The target was a DUF2237 domain-containing protein.

Target sequence: MEMDESINVFGEALVGCGGDPVTGFFRDNKCNTSPQDVGSHTICIEASQQFLEFSRFKGNDLSTPRPEFNFDGIKPGDTWCLCAERWLEAYQGDRAPRVHLRKTHIKALEVVPIEILKKYALDLS

Starting nanobody, numbered sequentially rather than by an antibody scheme: QLQLVESGGGLVQAGGSMRLSCAASRNIINYNMGWHRQAPGKQRELVAKIDGTRITYADSVKGRFTISRDNTKNTVYLQMNSLKVEDTAVYYCAAYLEYGAQVYWGQGTQVTVSS

In silico complex, binder last:
Amino acid sequence: MEMDESINVFGEALVGCGGDPVTGFFRDNKCNTSPQDVGSHTICIEASQQFLEFSRFKGNDLSTPRPEFNFDGIKPGDTWCLCAERWLEAYQGDRAPRVHLRKTHIKALEVVPIEILKKYALDLS
Amino acid sequence: QLQLVESGGGLVQAGGSMRLSCAASRNIINYNMGWHRQAPGKQRELVAKIDGTRITYADSVKGRFTISRDNTKNTVYLQMNSLKVEDTAVYYCAAYLEYGAQVYWGQGTQVTVSS
């Protein structure tokens, strides 16, 4: 399947979103996406304890290792390409994690307005 | 491997109703779930999905279709009301995890809406 153009929310080249744990729909440590990425793994977050607890409560357990998926679990401070709808869910529950806008794919804006993401940005200066 | 089996499709007159079911081979509580469809000669398109507590519908089905899930039965449903000939398609159940690199698909169930 074709990868969508690797562009962040500012229309610039998408910057990588970590590498420990390995992340991204393509496991390329970037929040790249394609039409096959039905979850829209487009928002590069920095996980917080508060978000991880919320996510587990909402059935998106990111803390428990899942070796069958080559997933070691996420700890506070880790970066992850999160499904855009799960970020929005956390925002609506007042538990959204901070985000790296330069590492967030422009397709995330189909789910979450840029003005909302900016409130949680770690990389605005 | 998660296996998904759709059922409930068939022939229905326009204006009618039909309920599709998607049975999963294991616990789906942590899976994001959805329904997609593919009409002849067209690309597969989203119909409805559940991502956590958030439900999303394609504009063409809003107000007519309802997605739901029963985690105790490992089953996802699509209630289709006020069916139109344009709804004729093969309907596929989809499942994915946040940390999975794969979308799991069922084999599909045919829905045919006659005028």

All structures and binding effects were computed, not measured.

## Trial 1: R54I, Y96Q, E98D

In the binder's CDR2, R54 formed a salt bridge with target E85. In CDR3, Y96 lay against target V38 and G39, while E98 hydrogen-bonded to target N60 and W80. Relative to the start, the mutations were predicted to favor complex formation, and this variant became the incumbent.

I54 rested on target helix residues E85, L88 and E89, and binder K49 took over the salt bridge. Q96 bonded to the target's G39 backbone, and the shorter D98 kept N60 while pairing with target R86. No single mutation could be credited.

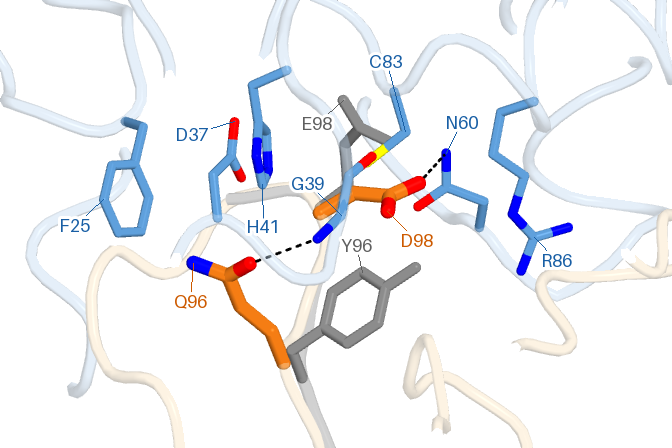
E98D and Y96Q (old side chains gray, new orange), with target residues including G39, N60 and R86 in blue. In every panel, a dashed line is a polar contact in that particular model; a bond that most other predictions lack is treated as absent in the text.

## Trial 2: A101P

A101 in CDR3 touched target R27. With proline in place, predicted binding was much stronger than for the incumbent, and the mutation was kept.

The ring reached target F25 as well, while binder D98 traded its R86 salt bridge for contacts with target L62, W80 and L82. Proline probably both added nonpolar contact and stiffened the loop in a useful shape.

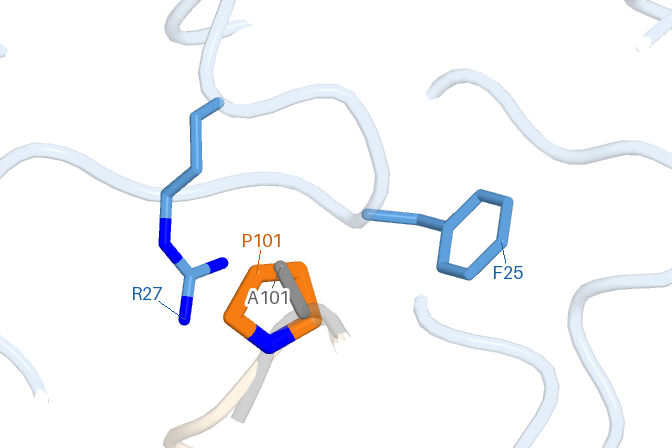
A101P beside target F25 and R27.

## Trial 3: I54Y, Y99N, G100D

Binder I54 lay on the target helix, Y99 nestled among target L62, R66, F69, F71 and W80, and G100 grazed target R27 and F69. The variant performed far worse than the incumbent in the prediction.

Y54 kept the helix contacts and D100 met F69, but N99 retained only F69 and F71. Losing the aromatic ring was a plausible cause, though it was not tested alone.

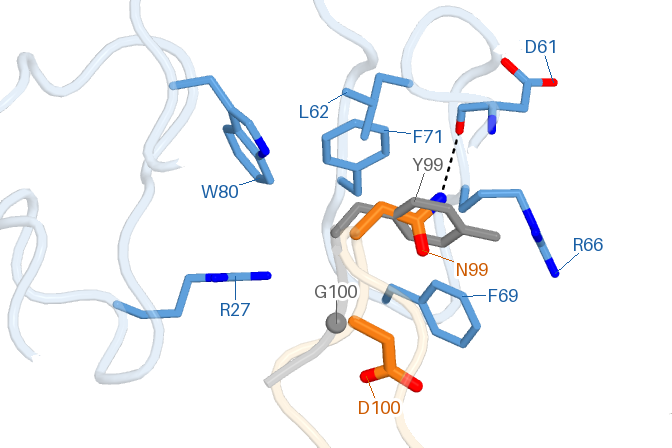
Y99N and G100D with target R66, F69, F71 and W80.

## Trial 4: I29P, V103A

I29 in CDR1 only brushed target G59, whereas V103 in CDR3 sat against target F25 and V38. Modelled binding by the variant trailed that of the incumbent.

P29 made no lasting contact, and A103 merely skimmed target Q36 and V38. Alanine may have been too small for this patch, or proline may have disturbed CDR1.

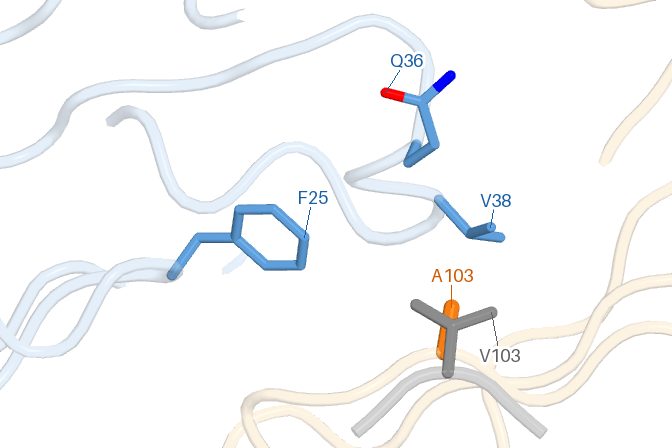
V103A near target F25, Q36 and V38.

## Trial 5: V103N

Here the binder's valine against target F25 and V38 was changed alone. Relative to the incumbent, V103N was predicted to strongly disfavor complex formation.

Asparagine kept V38 and bonded to the backbone of target Q36, but lost F25. The hydrogen bond apparently could not repay the cost of putting a polar amide on a hydrophobic surface.

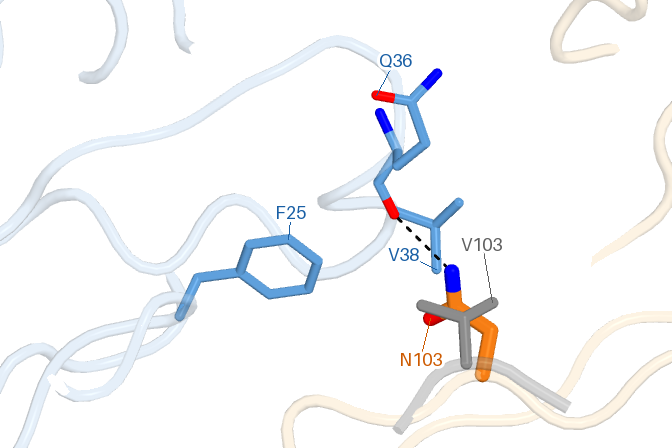
V103N with target F25, Q36 and V38.

## Trial 6: K49H, I54Y, V103Q

Binder K49 linked target E85 and the V38 backbone, I54 covered the helix, and V103 met target F25 and V38. With these mutations, computed binding was much weaker than for the incumbent.

The complex could not be placed reliably, so no contacts explained the result. On chemistry alone, a shorter, mostly neutral histidine seemed a poor substitute for lysine in a salt bridge.

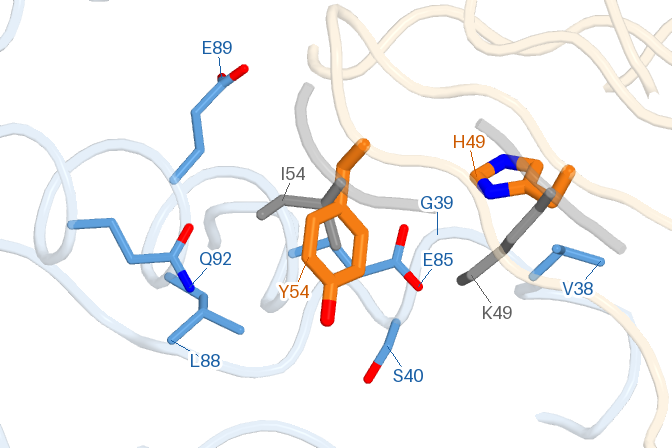
I54Y and K49H with target V38, E85, L88 and E89.

## Trial 7: I29L, T53K, Y99N

Binder I29 skirted target G59, T53 hydrogen-bonded to target E89, and Y99 occupied the target's aromatic cluster. The modelled variant performed far worse than the incumbent.

L29 found no stable partner. K53 lost the side-chain bond to E89 and brought its positive charge near target K58, while N99 again gave up most of tyrosine's packing. Either could have contributed.

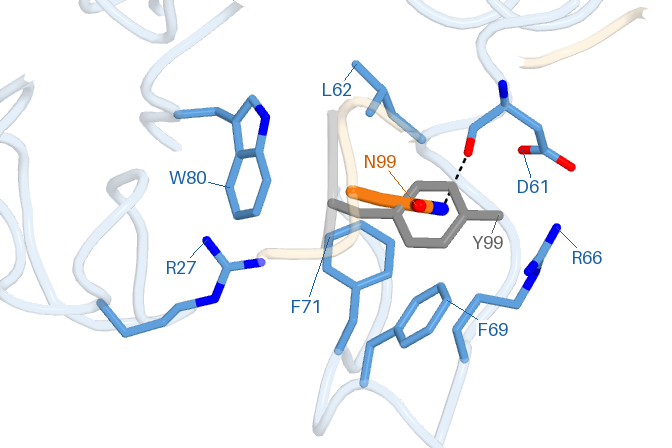
Y99N among target D61, F69, F71 and W80.

## Trial 8: Q96Y, G100T

Binder Q96 contacted target F25, V38, G39 and H41, while G100 scarcely reached target R27 and F69. Predicted binding surpassed that of the incumbent, and both mutations were carried forward.

The restored Y96 lay on V38 and G39, and T100 settled against F69, although binder P101 lost target R27. Threonine may have supplied packing that glycine could not, but its share was not separable from tyrosine's.

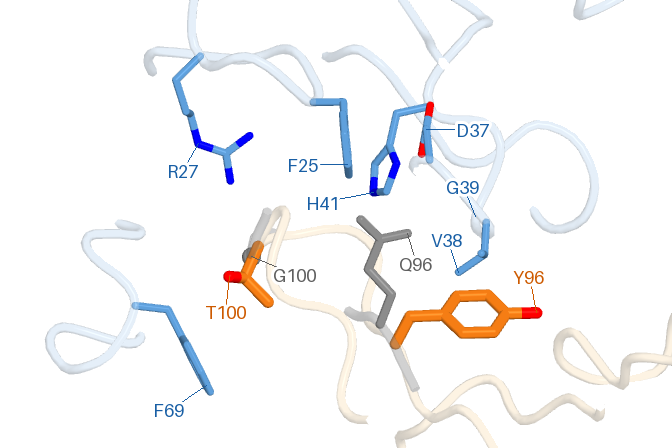
Q96Y and G100T with target V38, G39, H41 and F69.

## Trial 9: Y99F

Binder Y99 now leaned on target L62, R66, F69 and F71, its backbone bonded to target R27. Y99F seemed to leave predicted complex formation essentially unaffected, and the incumbent kept tyrosine.

Phenylalanine preserved all those contacts, suggesting that the ring mattered more than the hydroxyl.

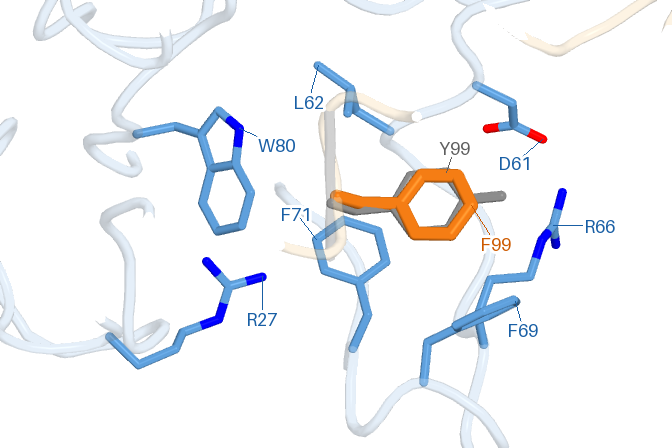
Y99F among target L62, R66, F69 and F71.

## Trial 10: G52K, D98L

Binder G52 lightly touched target R86 and E89, while D98 hydrogen-bonded to target H41, N60, W80 and C83. With both replaced, binding was predicted to be much weaker than for the incumbent.

No dependable binding geometry emerged. Leucine's inability to form side-chain hydrogen bonds was one possible reason, and crowding by lysine another.

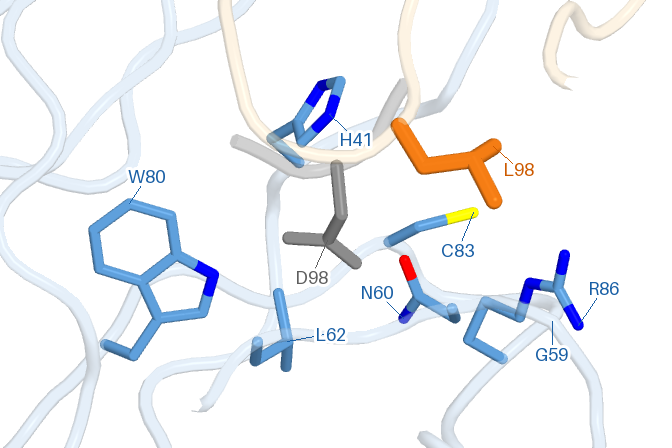
D98L with target H41, N60, W80 and C83.

## Trial 11: D51P, T53S

Binder D51 sat against target E85 despite their like charges, and T53 bonded to target E89. In the calculation, the variant performed worse than the incumbent.

P51 still touched E85 and S53 kept the hydrogen bonds, but binder K49 lost its packing against E85. Proline may have strained CDR2 enough to outweigh any relief from repulsion.

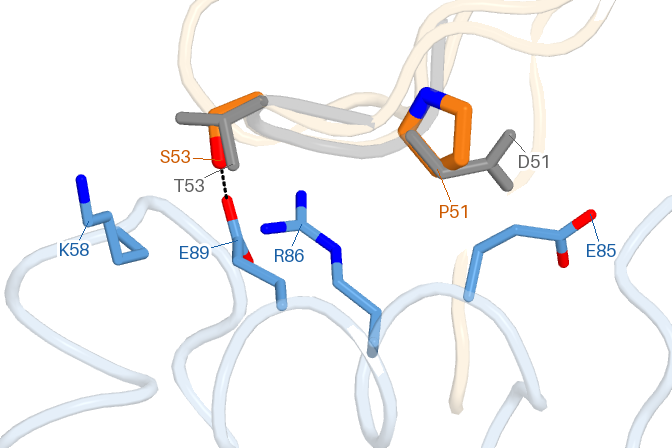
D51P and T53S near target E85 and E89.

## Trial 12: D51E, T100F

Binder D51 adjoined target E85, and T100 rested on target F69. Computed binding by the variant fell far behind that of the incumbent.

Both larger residues kept their partners, but packing was lost between binder N30 and target G59, and between binder K49 and E85. Added bulk may have shifted the interface, though the contacts hardly explained so large a drop.

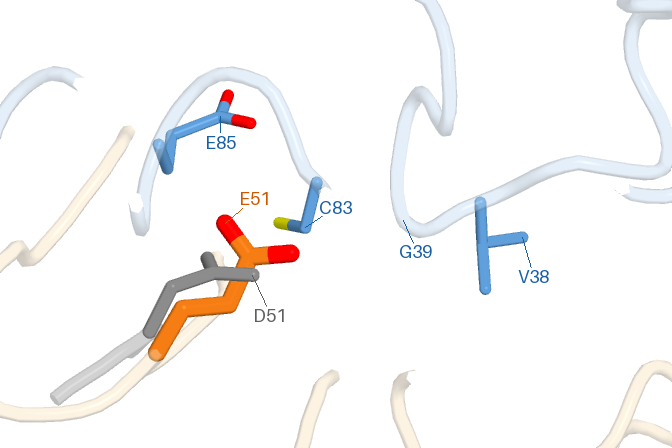
D51E with target V38, C83 and E85.

## Trial 13: G52N, Y96F, L97I

Binder G52 bordered the target helix, Y96 covered target V38 and G39, and L97 touched target F69 with its backbone bonded to target H41. Relative to the incumbent, the mutations were predicted to disfavor complex formation sharply.

N52 grazed target G59, and F96 and I97 kept their packing, but that backbone bond disappeared. New salt bridges from binder D51 and D98 to target R86 did not compensate. Replacing glycine or adding a β-branched residue may have altered the loops.

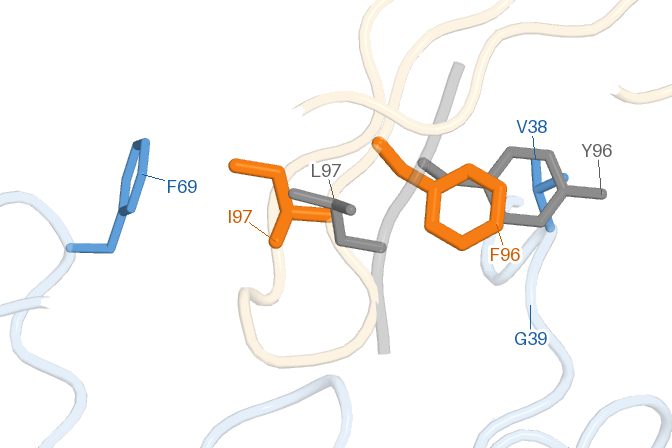
Y96F and L97I beside target V38, G39 and F69.

## Trial 14: N32Y, Y96S

N32 in CDR1 hydrogen-bonded to target R86, and binder Y96 lay over target V38 and G39. With these mutations, modelled binding was far weaker than for the incumbent.

S96 made only glancing contact, while Y32 took over V38 and G39 without bonding to R86. A ring supplied from CDR1 apparently could not replace the original pair.

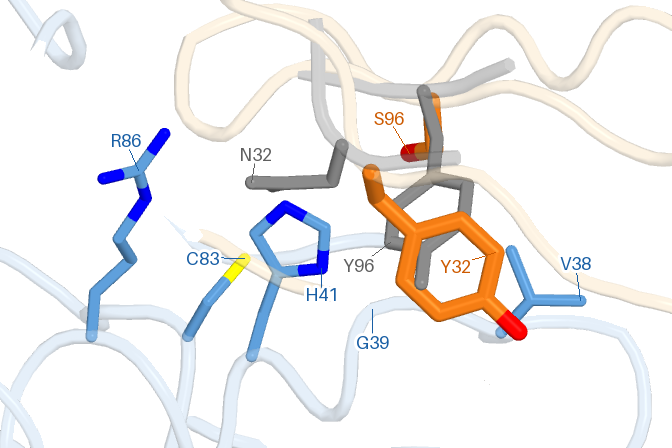
N32Y and Y96S with target V38, G39 and R86.

## Trial 15: T53G, I54R, Y96L

Binder T53 and I54 held the target helix around E89, and Y96 met target V38 and G39. The variant was predicted to perform far worse than the incumbent.

Its placement was too uncertain to read contacts from. Losing threonine's hydroxyl, isoleucine's packing or tyrosine's ring could each have mattered.

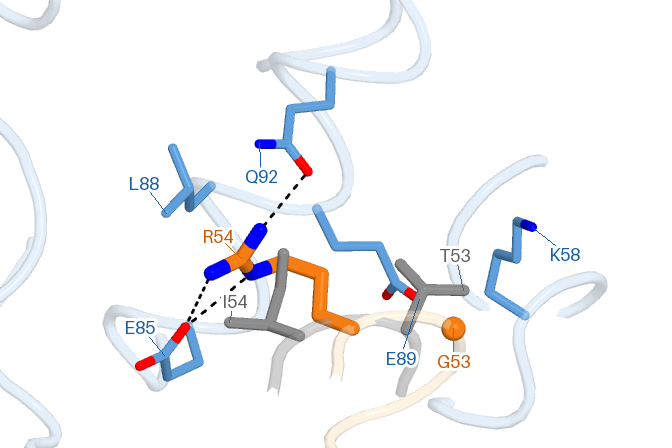
I54R and T53G with target E85, L88 and E89.

## Trial 16: D98M, P101Q

Binder D98 made its hydrogen bonds around target N60 and W80, and P101 lay against target F25. Predicted binding trailed that of the incumbent by a wide margin.

Again there was no trustworthy pose. Removing both the carboxylate and proline's constraint probably unsettled CDR3.

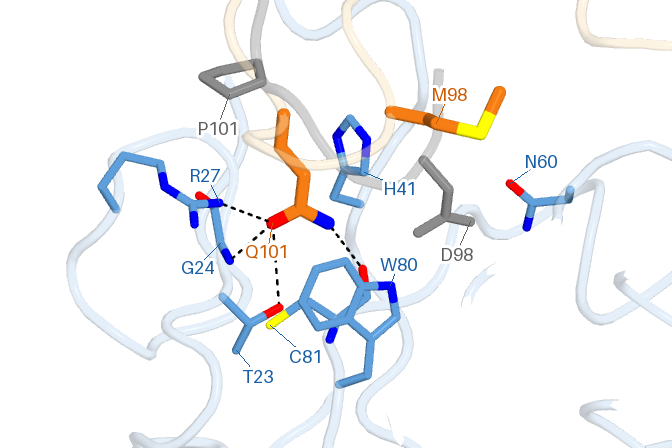
D98M and P101Q with target R27, H41, N60 and W80.

## What the predictions favored

The best design came from trial 8. It differed from the start by R54I, E98D, G100T and A101P, and was predicted to bind far better, with a confidently modelled interface.

Final sequence: QLQLVESGGGLVQAGGSMRLSCAASRNIINYNMGWHRQAPGKQRELVAKIDGTIITYADSVKGRFTISRDNTKNTVYLQMNSLKVEDTAVYYCAAYLDYTPQVYWGQGTQVTVSS

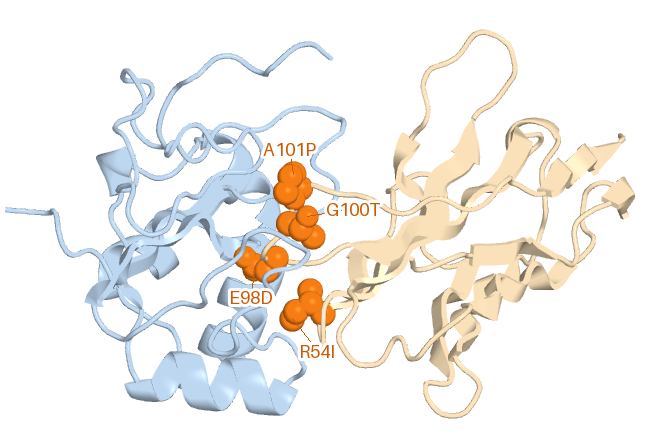
The final complex, with the target pale blue, the binder pale orange and side chains that differ from the start as orange spheres.

The predictions favored an interface carried mainly by the binder's CDR3: tyrosine at 96 and valine at 103 against target V38, a hydrogen-bonding aspartate at 98, an aromatic ring at 99 and threonine at 100 by target F69, and proline at 101 against target F25. Single mutations supported only the preferences at 99, 101 and 103; the rest were inferred from combinations.

Along the target's E85–E89 helix, the favored binder offered hydrogen bonds from N32 and T53, a positive charge from K49 and nonpolar packing from I54. The changes to avoid were a polar residue at binder position 103 and, less certainly, a hydrophobic one at 98, loss of the ring at 99, and extra bulk at 51 or 52.